Biochemist: The target is the putative anti-sigma-B factor antagonist from Legionella: MANFKPDNQITFATAETCRRRLVDFIKTNHEPEVVVDLSEVNHCDSAGLALLIEAQRLCRQLHKRCQIINIPPLVHALAEFCGLEKIVVS

The starting nanobody, numbered sequentially along its chain, is: QVQLQESGGGLVQAGGSLRLSCTTSGLGSRGLLMSWFRQAPGEEREFVGAIWWSSGSTDYADSVKGRFTISRDNAKNTFYLQMNSLKTEDTAVYYCAAAARESRGSNIFTGYWGQGTQVTVSS

Folding the sequences together gives this model.
């Protein structure tokens, strides 16, 4: 059982590297559910949120469920601040 | 240095009440959202509720709505979790957590956690 676990930062500076690893994980993982574990994330900006939304879109395109777990308060606050809470949190 | 410190935990009988405090330091004007989480043994950490620094708007998990209330003092450095009508399933370590801007004016959000305080509800 493998979860995708982003590093400490999902920000504009790190998003492209994180995006490549996430996309590869989703496309090469044969499980019907993809789990993104945010427990180590301690810095996030709107580029990080966009990455999470892209993950959900890609999973939907590949007929997989996407679950984001261990959402820290900083991500919750950022999502609500950006008007994206229903997309990220749900 | 940012510090969050919970206090007020303890043993309480079912149906009773308890107030937890979270004292903050080092955040200045960077604070955005204060949240309470709890974790029972063998369980994942569960959202309890949150309060926005500026507006004072609150949100609560369904399991605690109507029983728990989050507030802050006028000095803006202490937050409270008032827990009423306590049930044995409320037994957990309670954590406060802050979401803040990484620096004043930053678009990057960051987070801070307290060490936790034990709440035990006996039947």
């Amino acid at each position: 059982m493998a979860n995708f676990k982003p590093d400490n930062q999902i920000t504009f500076a790190t998003a492209e590297t994180c995006r490549r690893r996430l996309v590869d994980f989703i496309k090469t993982n044969h499980e019907p559910e993809v789990v993104v574990d945010l427990s180590e994330v301690n810095h996030c900006d709107s580029a990080g949120l966009a990455l999470l939304i892209e993950a959900q879109r890609l999973c939907r395109q590949l007929h997989k469920r996407c679950q984001i777990i261990n959402i820290p308060p900083l991500v919750h606050a950022l999502a609500e601040f950006c008007g994206l809470e229903k997309i990220v949190v749900s | 240095q940012v510090q969050l410190q919970e206090s007020g935990g303890g043993l309480v009988q079912a149906g009773g009440s308890l107030r937890l405090s979270c004292t903050t330091s080092g955040l200045g004007s960077r604070g955005l959202l204060m949240s309470w989480f709890r974790q029972a043994p063998g369980e994942e950490r569960e959202f309890v509720g949150a309060i926005w620094w500026s507006s004072g708007s609150t949100d609560y998990a369904d399991s605690v709505k109507g029983r728990f209330t989050i507030s802050r003092d006028n000095a803006k450095n202490t937050f409270y979790l008032q827990m009423n009508s306590l049930k044995t399933e409320d037994t957990a370590v309670y954590y406060c957590a802050a979401a803040a801007r990484e620096s004043r004016g930053s678009n990057i959000f960051t987070g801070y956690w307290g060490q936790g305080t034990q709440v035990t509800v006996s039947s």

Structural biologist: Every structure and binding verdict here comes from computation rather than experiment.

Biochemist: Is L33Y, F109S and T110F predicted to give the target a stronger partner than the starting baseline?

Structural biologist: No, a much weaker one, with no reliable pose. In the baseline, CDR1's Leu33 rests against target His76 and Ala77. In CDR3, Thr110 hydrogen-bonds to the target's Asn42 backbone, while Phe109 makes a backbone-to-backbone hydrogen bond with target Cys44 and nestles against Leu74, Ala77, Leu78 and Phe81. Serine probably cannot cover that hydrophobic patch, though any of the mutations could contribute.

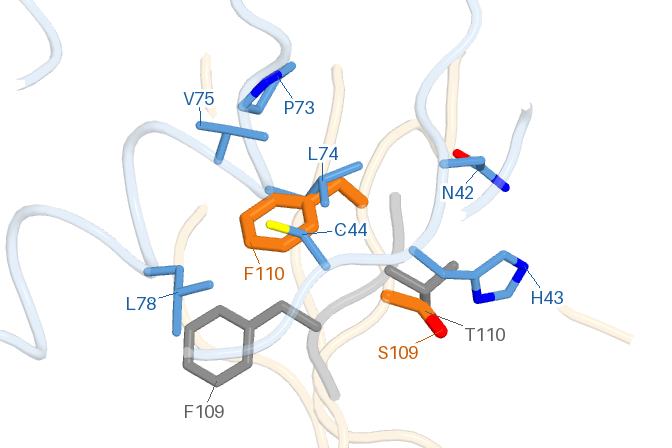
F109S and T110F overlaid on the earlier pose near target Asn42, Cys44 and Leu74, with old side chains gray, new ones orange and target residues blue. Throughout, dashed lines are the polar contacts of just the one model drawn; a bond that most other predictions lack is treated as absent in the text.

Biochemist: Does the combination of E102L, I108L and T110I help or harm?

Structural biologist: It harms predicted binding badly, leaving no dependable placement. In the baseline's CDR3, Glu102 hydrogen-bonds to target His43, and Ile108 lies against target Thr11 and His43. Replacing both glutamate and threonine with hydrocarbon side chains may suit this polar loop poorly.

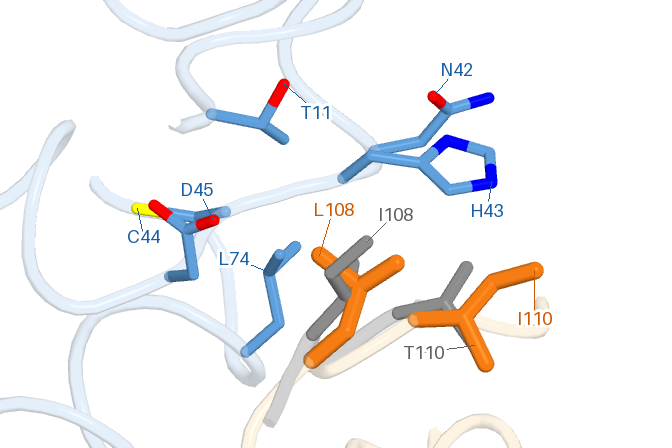
I108L and T110I near target Thr11, Asn42 and His43.

Biochemist: Do L33A, W52P and G111S improve or worsen binding?

Structural biologist: They improve it in the prediction, and become the baseline. CDR3's Gly111 only grazed target Asn42 and Leu74; Ser111 fits against Pro73 and Leu74 and hydrogen-bonds to the Leu74 backbone. Ala33 now just brushes target Ala77, and CDR2's Pro52 gives up the tryptophan's contacts with Ala77 and Glu80. The binder's framework Phe47 gains target His76, while its Ala99 loses Leu74. Less bulk may let the binder settle differently, but no mutation can take sole credit.

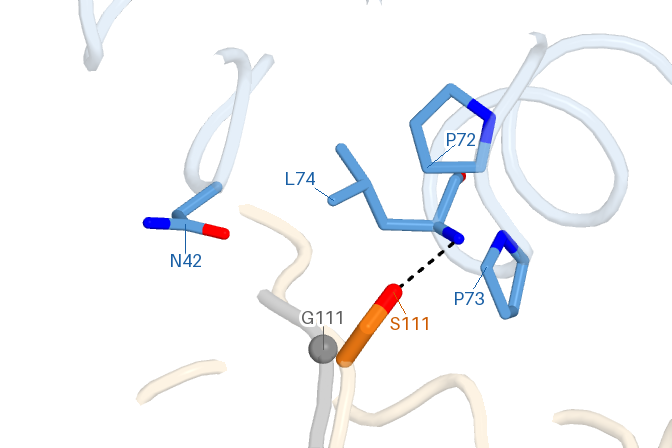
G111S beside target Asn42, Pro73 and Leu74.

Biochemist: Do A98Y, R101Y and N107L make a better or a worse binder?

Structural biologist: A far worse one, by prediction, without a trustworthy pose. These CDR3 residues only skim the target in the baseline: Ala98 at Pro73, Arg101 at Phe81, and Asn107 at Cys44 and Asp45. Such light contacts don't explain the loss; the loop's shape may suffer.

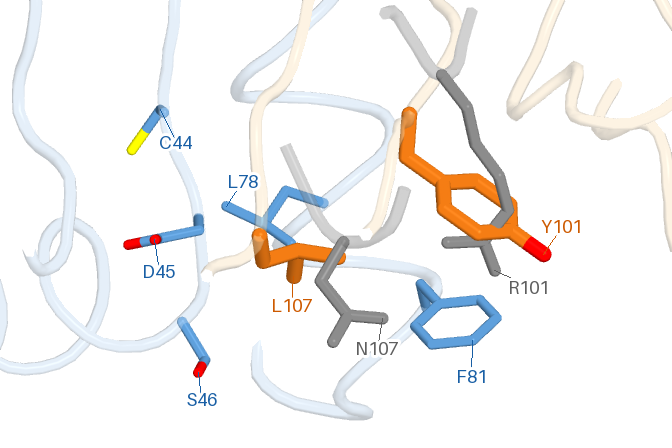
N107L and R101Y overlaid on the earlier pose near target Cys44, Asp45 and Phe81.

Biochemist: Sort S35Y, I108L and F109M: stronger binder, weaker binder or no change?

Structural biologist: Predicted much weaker, with no settled pose. CDR1's Ser35 just reaches target Pro73, where tyrosine may crowd it. Leucine changes the branching of the binder's Ile108, and methionine swaps Phe109's flat ring for a flexible chain. Staying hydrophobic may not be enough.

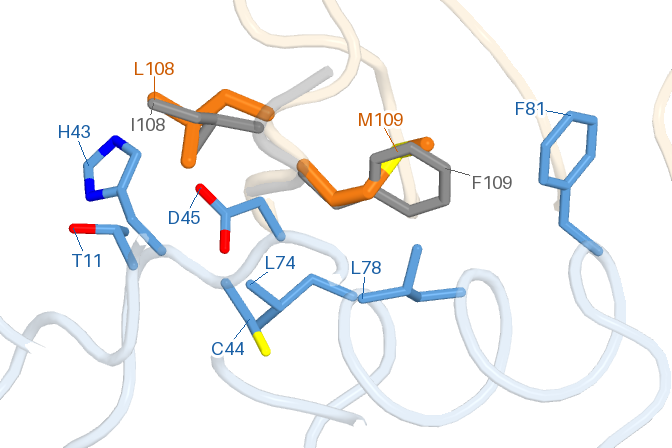
F109M and I108L near target Thr11, His43, Leu78 and Phe81.

Biochemist: Does S111E give the target a stronger partner?

Structural biologist: No, a far weaker one is predicted, and this mutation alone leaves the pose uncertain. The binder's Ser111 sits against target Pro73 and Leu74, hydrogen-bonding to the latter's backbone. Glutamate is probably too long, and its charge unwelcome beside those nonpolar side chains.

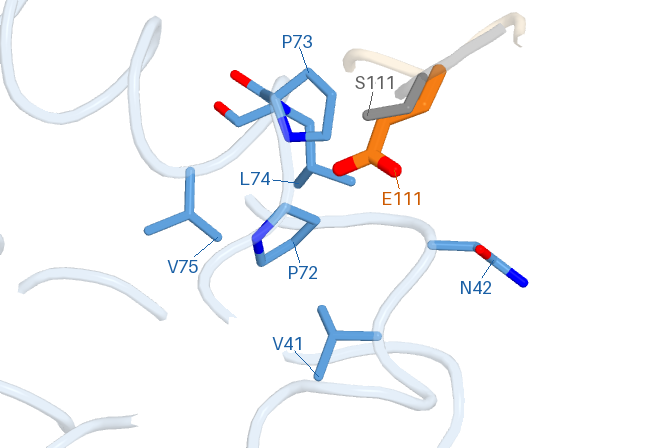
S111E overlaid on the earlier pose near target Asn42, Pro73 and Leu74.

Biochemist: Do S35P, A99N and I108N help or harm?

Structural biologist: They greatly harm modelled binding, and no convincing complex emerges. Asparagines replace the binder's nonpolar Ala99, which touches target Pro73, and Ile108, which covers target Thr11 and His43. Proline at binder position 35 could also distort the backbone.

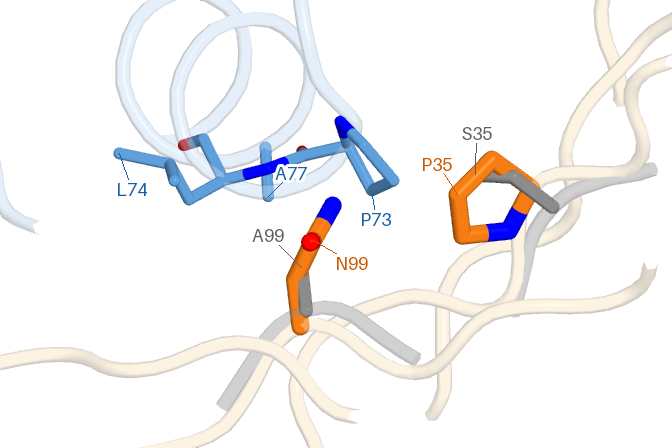
A99N and S35P overlaid on the earlier pose near target Pro73, Leu74 and Ala77.

Biochemist: Do A33L, S55G and S111G improve or worsen things?

Structural biologist: They worsen predicted binding sharply, and the placement becomes unreliable. CDR2's Ser55 has no lasting target contact. The other mutations restore starting residues, returning bulk near target Ala77 and removing the serine that fits against target Pro73 and Leu74. That is consistent with the binder's Ala33 or Ser111 mattering, without separating them.

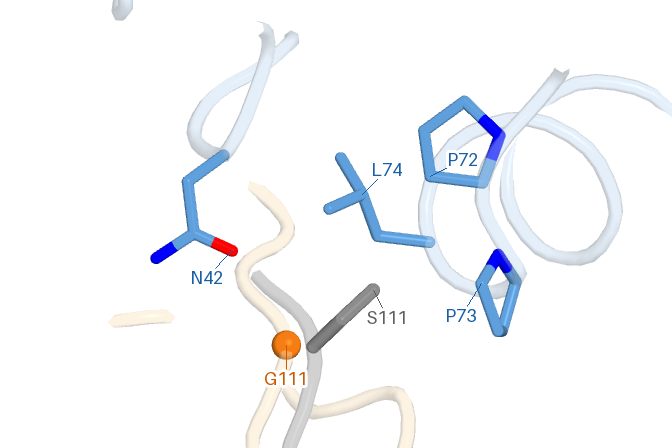
S111G beside target Asn42, Pro73 and Leu74.

Biochemist: Does W53L make a better or a worse binder?

Structural biologist: A better one, as computed, so it is the new baseline. Neither tryptophan nor leucine at this CDR2 position keeps contact with the target. The binder's Asp59 now approaches target Glu85, an unfavorable pairing of negative charges, so the contacts don't explain the gain.

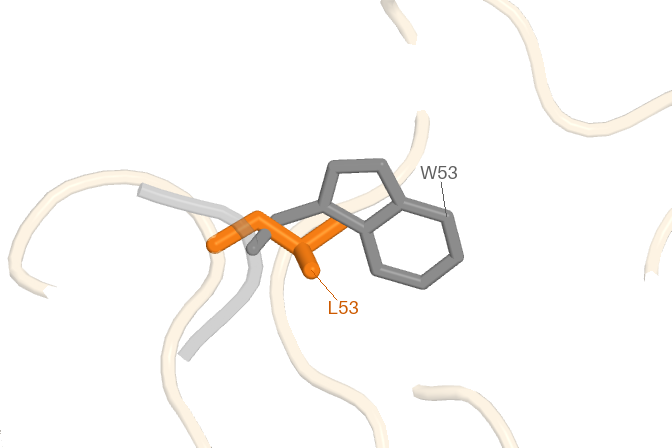
W53L, with no target residue close enough to be drawn.

Biochemist: Which bin for E102P, F109L and T110I: stronger, weaker or unchanged?

Structural biologist: Much weaker in the prediction, with no credible pose. The binder loses the glutamate that hydrogen-bonds to target His43 and the threonine that bonds to target Asn42. Leucine also offers the hydrophobic patch less surface than phenylalanine. Any of these could matter.

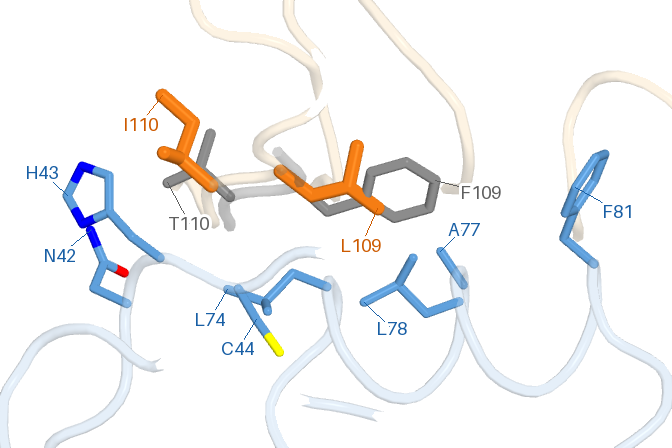
F109L and T110I near target Asn42, Leu74, Leu78 and Phe81.

Biochemist: Do L32Q, D59K and G105D give the target a stronger partner?

Structural biologist: Yes, a stronger one is predicted, and all three join the baseline. In CDR2, Asp59 sat near the similarly charged target Glu85; Lys59 lies against that residue and forms a salt bridge with target Glu80. CDR1's Gln32 newly grazes target Phe81, while CDR3's position 105 still has no consistent contact. The charge reversal is the likeliest explanation, though it isn't tested alone.

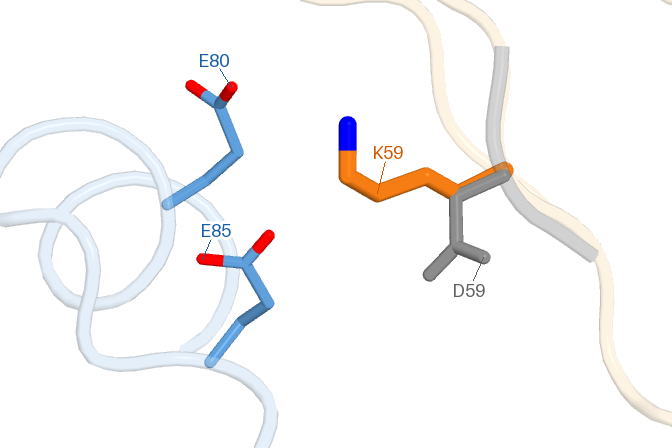
D59K beside target Glu80 and Glu85.

Biochemist: Do A33S, A99K and F109Y help or harm?

Structural biologist: They harm predicted binding severely, leaving the pose unresolved. Each adds polarity beside a nonpolar part of the target: serine near Ala77, a long, charged lysine at Pro73, and tyrosine's hydroxyl at the patch around Leu78. Burying such groups without partners could be costly.

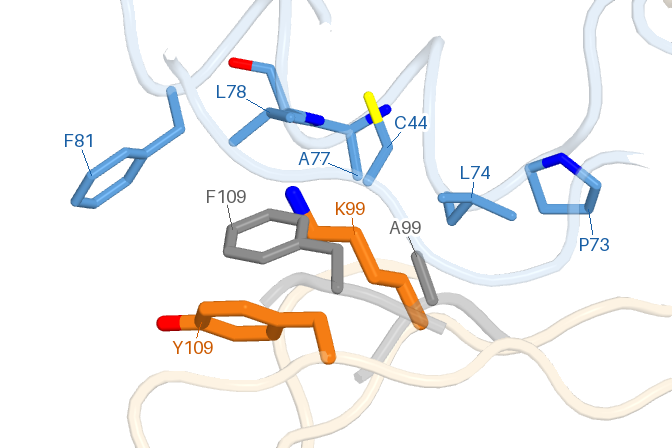
F109Y and A99K overlaid on the earlier pose near target Pro73, Leu74, Leu78 and Phe81.

Biochemist: Do P52N, T110K and S111Q improve or worsen binding?

Structural biologist: They worsen it greatly in the model, which finds no firm placement. The binder's Pro52 by now rests against target Glu80, while Thr110 and Ser111 hydrogen-bond to the target backbone at Asn42 and Leu74. Lysine and glutamine may be too long to reproduce those close fits.

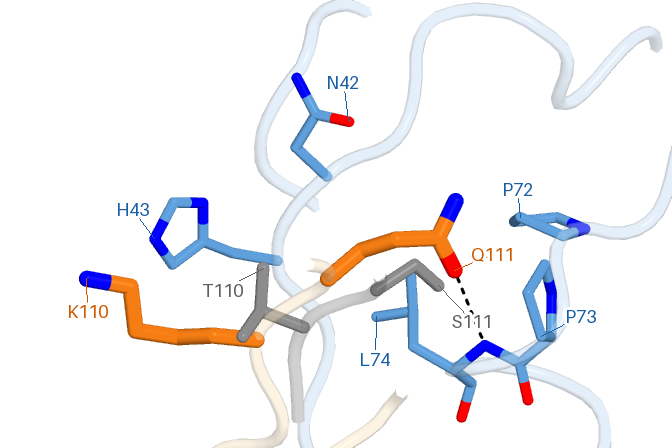
S111Q and T110K near target Asn42, Pro73 and Leu74.

Biochemist: Do E102D, I108Q and F109V make a better or a worse binder?

Structural biologist: A much worse one is expected, again lacking a reliable pose. Aspartate keeps the charge but shortens the reach toward target His43, glutamine puts a polar group by target Thr11, and valine probably leaves much of the hydrophobic patch bare.

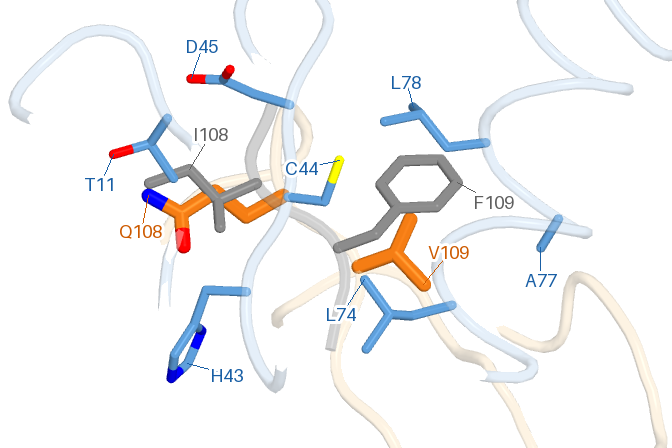
F109V and I108Q near target Thr11, His43, Leu74 and Leu78.

Biochemist: Sort E102N: stronger, weaker or no change?

Structural biologist: Predicted far weaker, although a pose survives. The binder's Glu102 hydrogen-bonds to target His43 and lies against it; Asn102 hardly reaches it. The binder's Thr110 trades its bond to the target's Asn42 backbone for bonding and packing with His43, and its Ser111 gains a backbone-to-backbone bond with Asn42. That rearrangement apparently cannot compensate, suggesting that glutamate's length, charge or both matter.

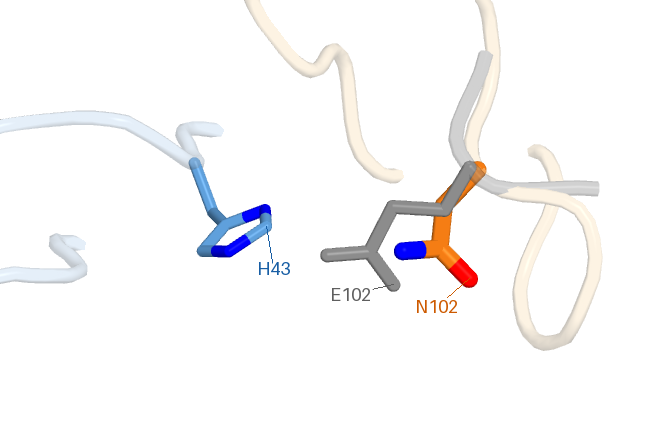
E102N beside target His43.

Biochemist: Do S55N, F109W and S111T give the target a stronger partner?

Structural biologist: No, a much weaker one by prediction. The binder's Trp109 and Thr111 keep their predecessors' contacts, and Asn55 stays clear of the target. However, its Lys59 loses the salt bridge to target Glu80, and its Ala99 leaves target Pro73. The extra bulk may shift the binder enough to cost contacts elsewhere.

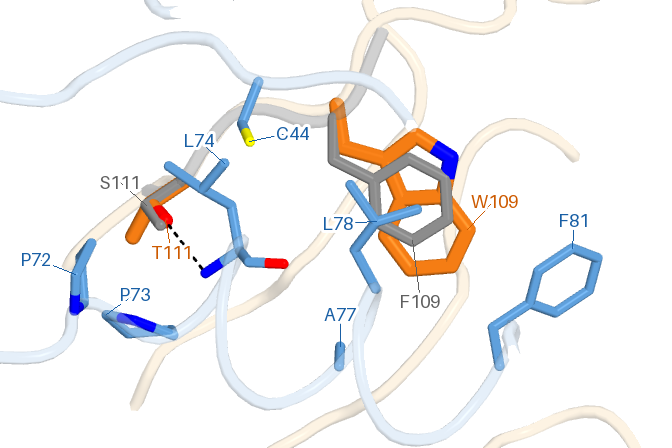
F109W and S111T near target Pro73, Leu74, Leu78 and Phe81.

Biochemist: Does F109N help or harm?

Structural biologist: It harms computed binding heavily, leaving no dependable pose. Asparagine could in principle keep the backbone bond to target Cys44, so the likely cost is losing the ring against target Leu74, Ala77, Leu78 and Phe81. This variant isolates the importance of the binder's Phe109.

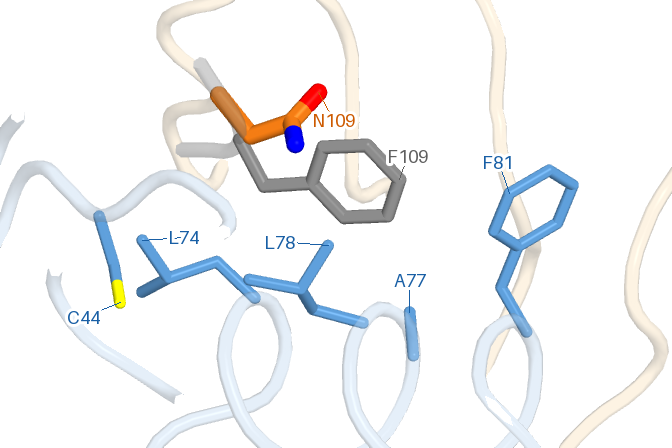
F109N near target Cys44, Leu74, Ala77, Leu78 and Phe81.

Biochemist: Which design comes out best overall?

Structural biologist: The one carrying L32Q, L33A, W52P, W53L, D59K, G105D and G111S. It has a confidently modelled interface and is predicted to bind far better than the start: QVQLQESGGGLVQAGGSLRLSCTTSGLGSRGQAMSWFRQAPGEEREFVGAIPLSSGSTKYADSVKGRFTISRDNAKNTFYLQMNSLKTEDTAVYYCAAAARESRDSNIFTSYWGQGTQVTVSS

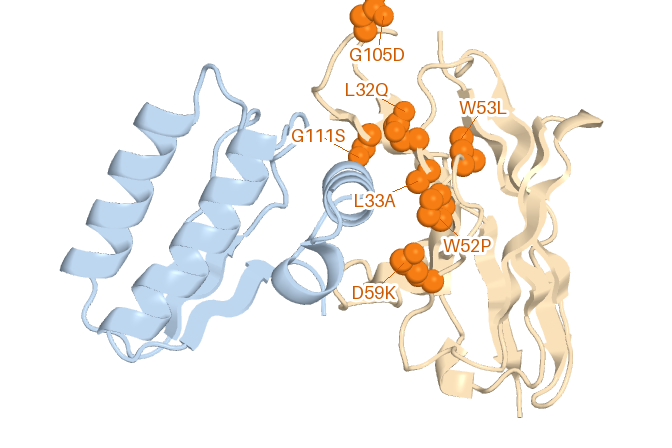
The final complex, with the target pale blue, the binder pale orange and side chains that differ from the start as orange spheres.

Biochemist: What does this target want from a binder?

Structural biologist: The predictions favor a CDR3 with phenylalanine at 109, covering the target's hydrophobic helical patch and pairing its backbone with target Cys44. They favor glutamate at 102 for target His43, and a small serine at 111 for target Pro73 and Leu74. Ile108 against target Thr11 and His43, and Thr110 bonding to target Asn42, look worth keeping, though neither is changed alone.

The binder's Phe37, Ala97, Ala99 and Trp113 surround target Pro73, and its Phe37 and Phe47 meet target His76. Compact residues at binder positions 33 and 52, leucine at 53, and lysine at 59 facing target Glu80 and Glu85 all accompany predicted gains.

The predictions argue against a small polar residue at 109, a long acidic one at 111 and asparagine at 102. More tentatively, they discourage extra bulk around target Pro73 and negative charge facing the target's glutamates.